# Nanobody variants against a bacterial cysteine-rich CPCC domain-containing protein

Target sequence: MGNTKLCCACAAPLTPDFVGPNPNCCRHCTDEQGNVRPRETIQAGLAQWFRTWQPNLDDETAMVRAEHYMKAMPHWA

Starting nanobody, numbered sequentially along the chain: QVQLQESGGGLVQAGGSLRLSCAASGSISSFIFIDWDRQAPGKQRELVATIYINGQLHYADSVKGRFTISRDNAKNTVYLQMNSLKPEDTAVYYCNAFRPGYDRFGKNYWGQGTQVTVSS

The two are predicted to dock like this:
């Protein structure tokens, strides 16, 4: 809804609560210098997040979902 | 807001076939994945099949070779073709879809479910 910019690494809405030192990425996906965190770190976090939404999802499937999610993001494409 | 509606469930003899449909009220072309899940009485919901945006497919071991997931973007519909049905396939079947950034960090959309009952 509207023109909210999305994090380039995870698609989180870049509202004031999520903005960080990188204008294109949220503060959860970047370090204090604004560098995007390692791919594997972000993938593991997304996989765990998918498991909170679908608790019967096994670890391997959740990691594959996170990979597909990340490939749809500008930073990882 | 996209709404999902499952249909095609019913009572079928073991060995029979059913085709489930998941019709969306809007475009499905932007969903990263669309799932079919099922839940039998007294059991946890389990993933049955997934179709990803790039066309890659995933199936649970228990249905591999018997079930086929497909999509028709023009009709905004996802299908689950279920062949060689067994009594253990009896469950409520749900479709579920996900796209990032739409509703507070990517919201899953769930249908109401359709009952499949396979008699022995």

All structures and outcomes here are computed predictions, and none has been confirmed by experiment.

## Variant 1

Changing the nanobody's I to Q at position 32, F to W at 98 and F to V at 105 makes the modelled interaction far weaker than in the starting design, our first reference. No reliable pose emerges. In the reference, I32 in CDR1 rests on target H68 and Y69, while F98 and F105 in CDR3 both meet target W49. Three hydrophobic contacts change together, so none can be singled out.

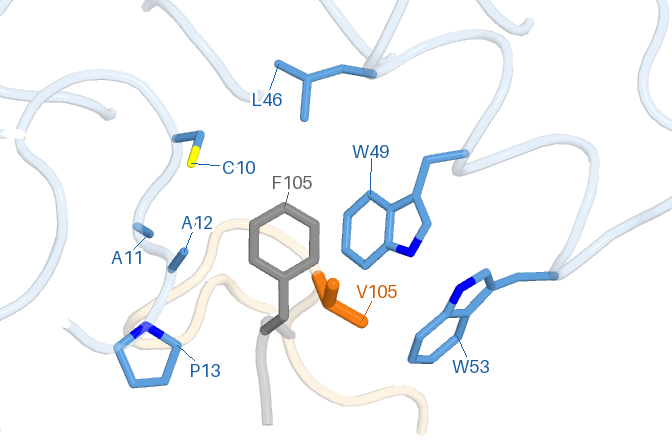
F to V at 105 on the reference pose near target A12, P13 and W49, with the old side chain gray, the new one orange and target residues blue. In every panel, a dashed line is a polar contact in that particular model; the text follows the consensus of the predictions, so the two can differ.

## Variant 2

With F to P at position 98, G to S at 101 and G to E at 106, predicted binding is essentially unchanged, and the reference stays. The pose shifts: P98 keeps target W49 and trades F50 and Y69 for W53, while S101 makes a backbone hydrogen bond to W49. E106 finds no stable partner. The rearrangement may compensate for the missing ring.

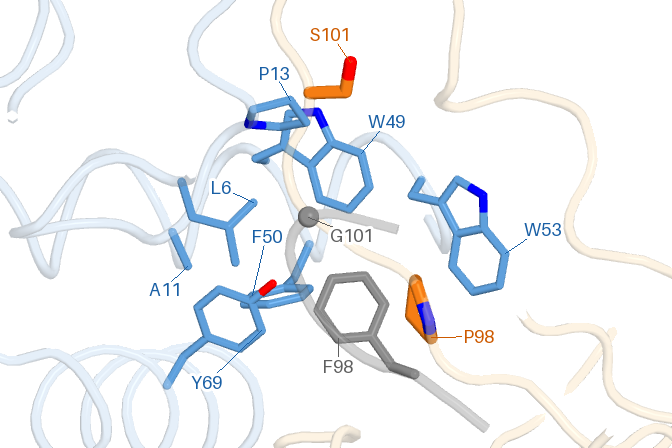
F to P at 98 and G to S at 101, with target W49, F50, W53 and Y69.

## Variant 3

Y to Q at position 52, N to H at 96 and G to V at 106 rank far worse, with no dependable pose. In the reference, Y52 in CDR2 lies against target V64, R65 and H68, whereas the other two positions make little or no contact. Losing that broad aromatic face is the likeliest cause.

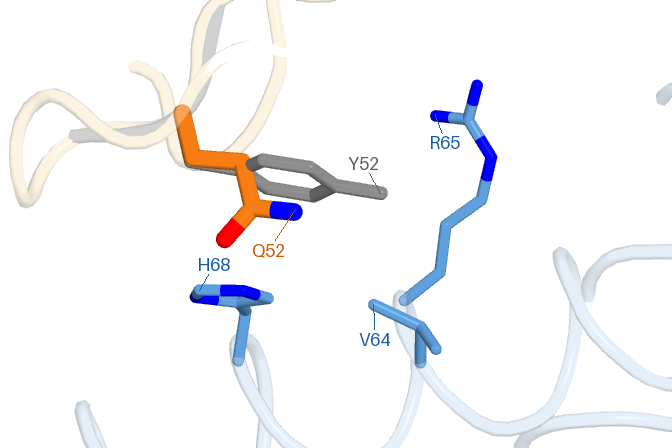
Y to Q at 52 on the reference pose, with target V64, R65 and H68.

## Variant 4

The modelled interface improves with I to N at position 53, P to L at 100 and N to M at 108, and this becomes the reference. L100 gives up target A11 but holds Y69 and M73. M108 keeps target W53 and adds Q54, and framework W110 now meets both. N53 only grazes target H68. Longer, flexible hydrophobic side chains plausibly suit these surfaces, though their shares cannot be separated.

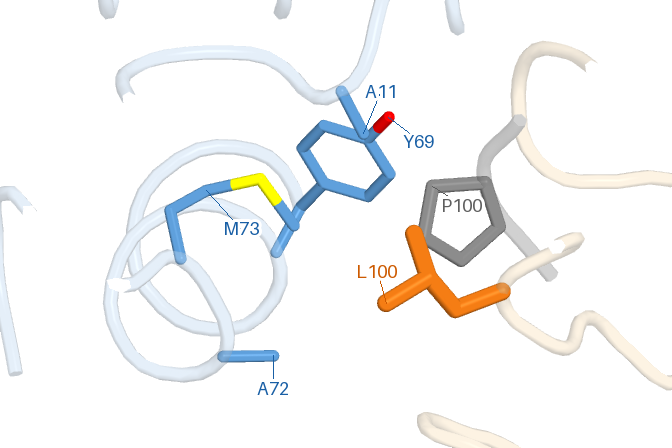
P to L at 100, with target A11, Y69, A72 and M73.

## Variant 5

R to K at position 99, L to P at 100 and K to R at 107 reduce predicted binding. Proline keeps target Y69 but loses M73, while neither new basic residue has a lasting contact. Despite some gains elsewhere in CDR3, the pattern suggests that leucine fits position 100 better.

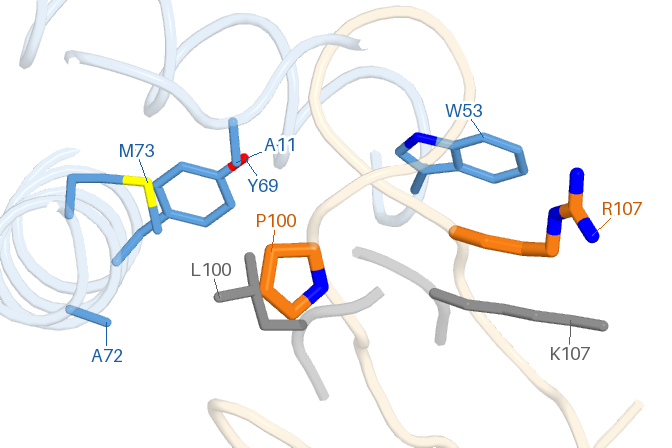
L to P at 100 and K to R at 107, with target W53, Y69 and M73.

## Variant 6

Q to L at position 56, D to R at 103 and R to G at 104 rank about level with the reference, which is retained. Leucine cannot reproduce Q56's hydrogen bond to target H68, but nanobody N54 supplies one. Positions 103 and 104 remain peripheral. Nanobody F105 gains a backbone-to-backbone hydrogen bond with target A11 while losing packing against C10 and A11, so gains and losses may cancel.

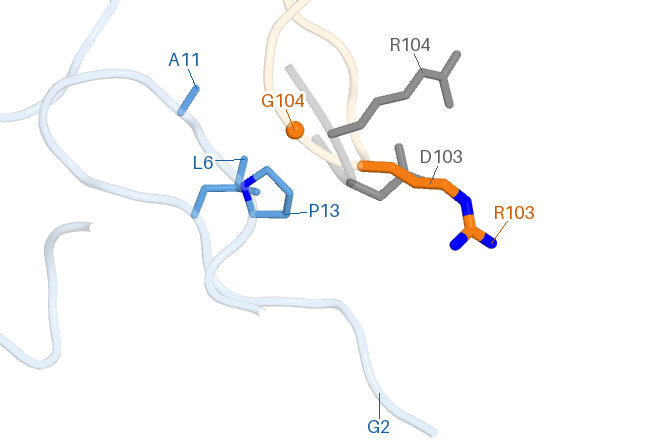
D to R at 103 and R to G at 104, with target L6, A11 and P13.

## Variant 7

The modelled interaction gets weaker with L to P at position 100, D to P at 103 and M to N at 108. Two of these undo substitutions from variant 4. P100 still reaches target Y69 and M73, and P103 remains marginal, but both N108 and nanobody W110 lose target Q54. This supports the value of L100 and M108 as a pair.

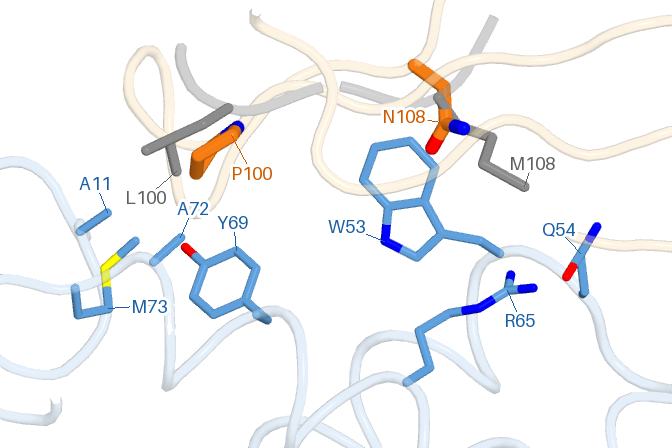
L to P at 100 and M to N at 108, with target W53, Q54, Y69 and M73.

## Variant 8

I to L at position 32, Y to N at 52 and R to L at 104 greatly reduce predicted binding, and no pose is well defined. The original I32 and Y52 both lean on target H68. Altering the branching of one and removing the ring of the other probably undermines their grip on that helix.

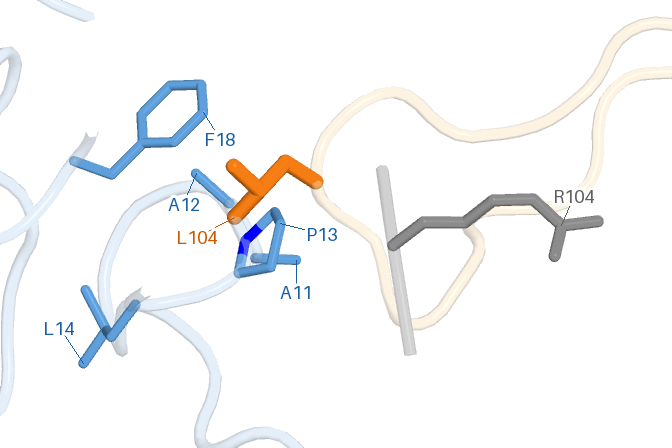
R to L at 104 on the reference pose, with target A11, P13 and F18.

## Variant 9

Carrying G to S at position 101, Y to E at 102 and R to G at 104, the nanobody is predicted to bind more tightly and becomes the reference. All three positions only brush the target near L6, before and after. Nearby, nanobody F98 gains target W53 and F105 forms the backbone bond with A11, although D35 and D37 lose their hydrogen bonds to target Q54. The backbone bond also accompanied G104 in variant 6, so glycine may let the loop settle, without ensuring an overall gain.

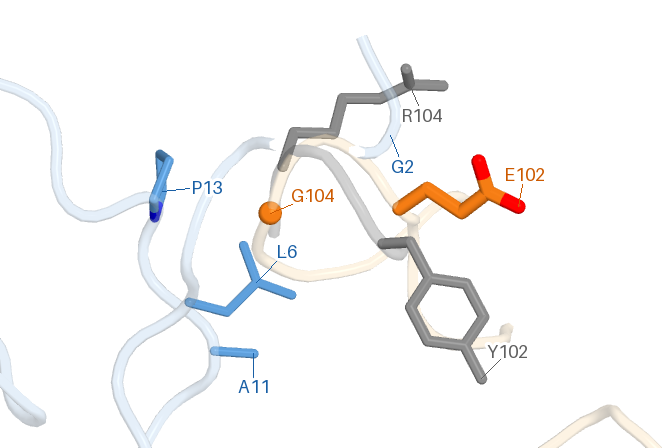
R to G at 104 and Y to E at 102, with target G2, L6, A11 and P13.

## Variant 10

I to L at position 32, Y to N at 52 and N to Y at 54 make the modelled interface deteriorate sharply, leaving no credible pose. N54 was only lightly engaged with target H68 and K71. The other two substitutions recur from variant 8, which points to disrupted packing around H68.

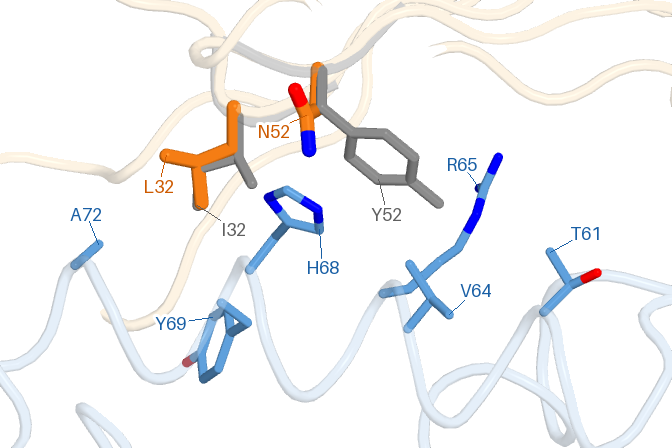
I to L at 32 and Y to N at 52 on the reference pose, with target V64, R65, H68 and Y69.

## Variant 11

N to D at position 54, D to R at 103 and K to D at 107 improve predicted binding, giving a new reference. D54 turns a glancing contact with target H68 into a hydrogen bond, a natural role for a carboxylate beside histidine. R103 stays peripheral and D107 has no steady partner. Nanobody D35 and D37 regain target Q54, and framework L47 meets target L57, though F98 lets go of W53. D54 is the most direct explanation, but it is not tested alone.

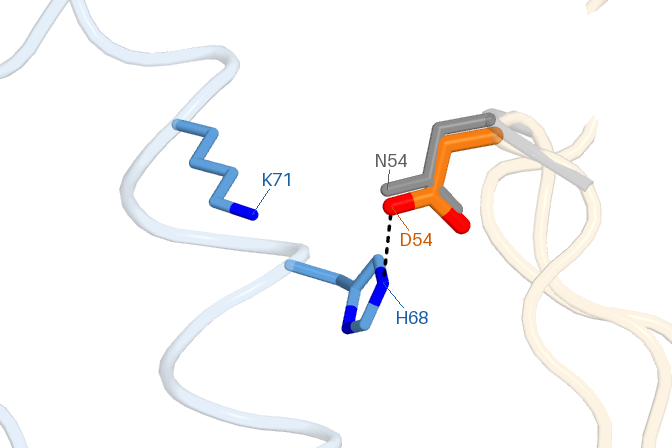
N to D at 54, with target H68 and K71.

## Variant 12

With Q to L at position 56, G to W at 104 and M to E at 108, the design ranks far worse. L56 and E108 still contact target H68 and W53, respectively. W104 reaches target F18, but neighbouring F105 loses its backbone bond to A11 and its packing on P13. The indole may crowd the loop, and a charge against W53 could add to the cost.

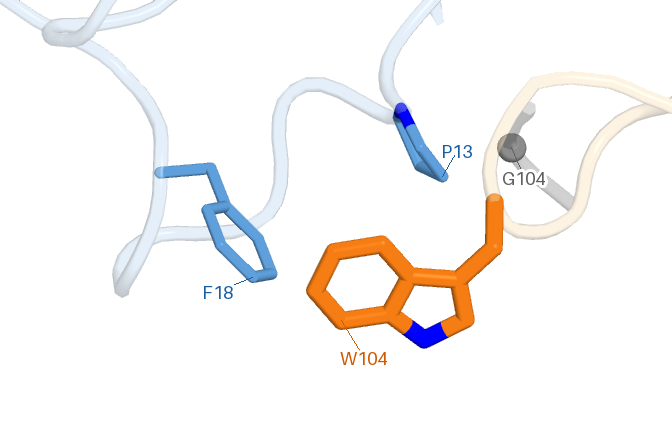
G to W at 104, with the old binder laid onto the new pose beside target P13 and F18.

## Variant 13

T to F at position 50, Y to Q at 52 and M to F at 108 leave the modelled interaction much weaker and the pose unresolved. Phenylalanine cannot replace T50's hydrogen bond to target R65, and the Y52 ring against that same arginine is gone. What a ring at 108 does beside target W53 remains unknown.

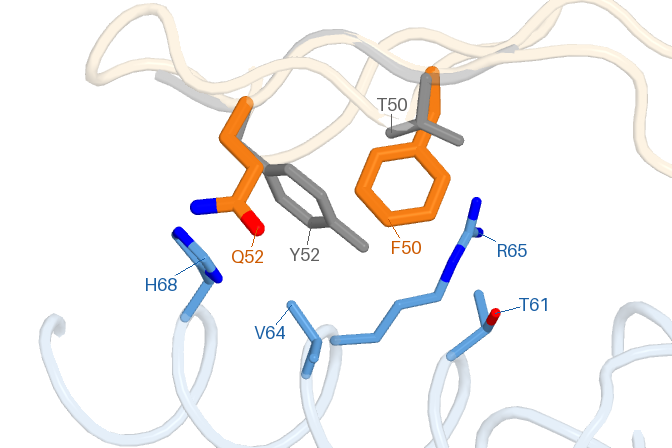
Y to Q at 52 and T to F at 50 on the reference pose, with target V64, R65 and H68.

## Variant 14

Predicted binding is greatly reduced by I to F at position 32, F to L at 98 and R to H at 103, with no trustworthy pose. R103 was marginal, but I32 and F98 both packed against target Y69. Their replacements are still hydrophobic, which suggests that shape matters here too.

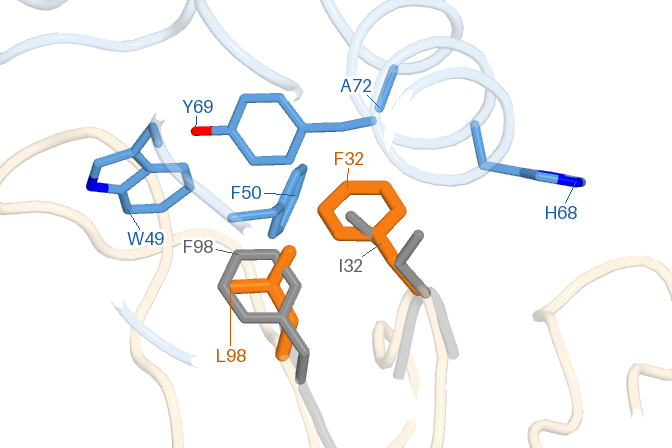
F to L at 98 and I to F at 32, with target W49, F50, H68 and Y69.

## Variant 15

The design with F to L at position 33, R to N at 103 and G to R at 104 is predicted to bind far more weakly. L33 in CDR1 keeps target R65 but loses F50. N103 and R104 make only slight contact, and nanobody F105 loses both target F18 and the A11 backbone bond. The missing ring and the loss of glycine could each contribute.

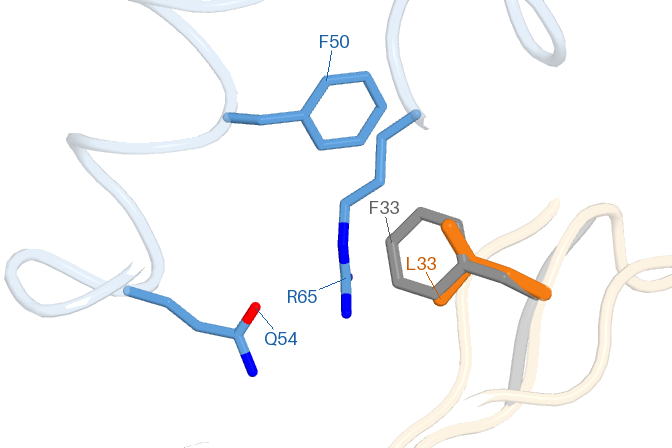
F to L at 33, with target F50, Q54 and R65.

## Variant 16

Y to F at position 52, F to H at 98 and G to L at 104 rank far worse. The pose shifts, with F52 keeping target H68 but exchanging V64 and R65 for K71. H98 loses target W49, which L104 now contacts along with A12 and F18. The new packing apparently cannot make up for the displacement.

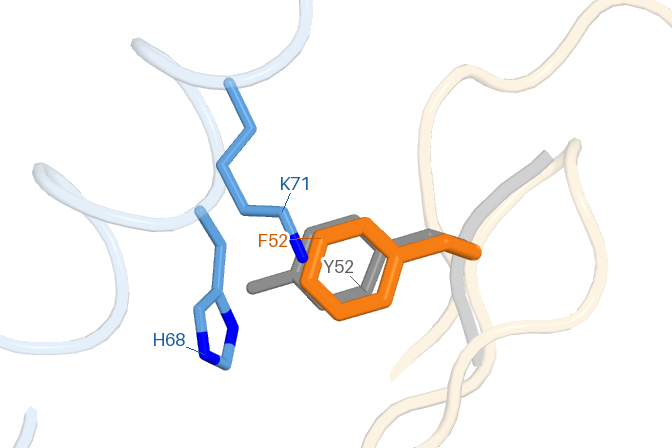
Y to F at 52, with the old binder laid onto the new pose beside target H68 and K71.

## Variant 17

The modelled interface deteriorates greatly with D to L at position 35, L to M at 100 and F to W at 105. M100 and W105 keep their predecessors' contacts. L35, however, loses the salt bridge to target R65 and the hydrogen bond to Q54, and nanobody T50 also releases R65. Leaving that arginine without these polar partners is the most plausible cause.

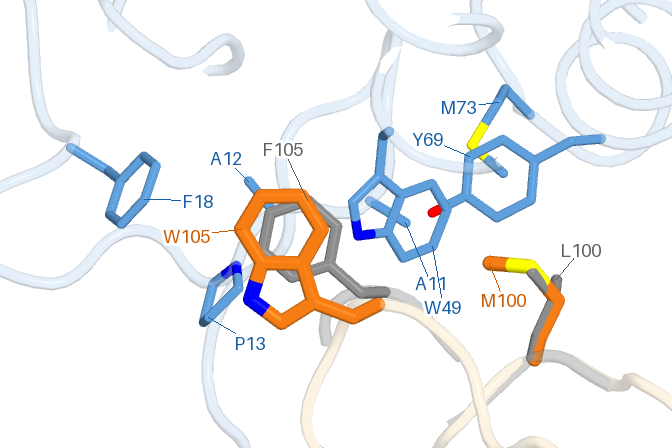
F to W at 105 and L to M at 100, with target P13, F18, W49, Y69 and M73.

## What this target wants from a binder

The best design is variant 11, which also carries the substitutions of variants 4 and 9. It ranks far better than the start and has a confidently predicted interface.

Final sequence: QVQLQESGGGLVQAGGSLRLSCAASGSISSFIFIDWDRQAPGKQRELVATIYNDGQLHYADSVKGRFTISRDNAKNTVYLQMNSLKPEDTAVYYCNAFRLSERGFGDMYWGQGTQVTVSS

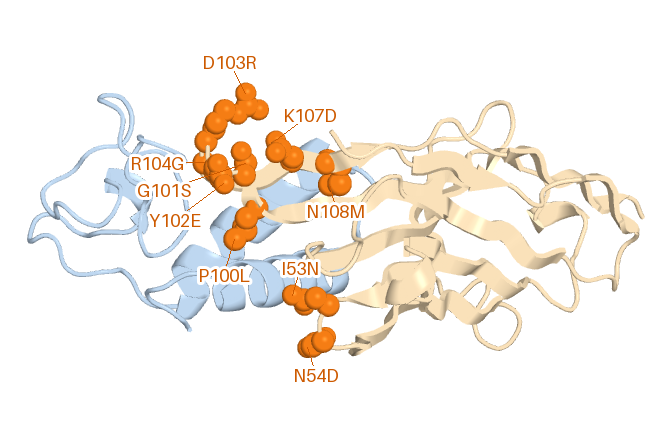
The final complex, with the target pale blue, the binder pale orange and side chains that differ from the start as orange spheres.

Because substitutions always come in groups, preferences at single positions are inferences. The predictions favor nanobody I32, F33 and Y52 against the target helix bearing R65, H68 and Y69; every variant that alters one of them ranks far worse. They also favor polar partners in this region: an acid at 35 and a hydroxyl at 50 for target R65, and an acceptor at 54 for H68.

In CDR3, they favor F98 against target W49, F50 and Y69, although proline is tolerated in a shifted pose. Flexible hydrophobic residues suit positions 100 and 108, with leucine on target Y69 and M73 and methionine on W53. An aromatic at 105 covers target A12, P13, F18 and W49, with glycine at 104 apparently helping its backbone reach A11. Framework D37, Q44, R45, L47 and W110 extend the interface over target Q54, N56 and L57.

The predictions argue against stripping R65 of its polar partners, reshaping the side chains at 32, 33 and 52, or replacing G104 with a bulky residue. Peripheral positions 101 to 103 and 107 appear to leave the most room for polar or charged side chains.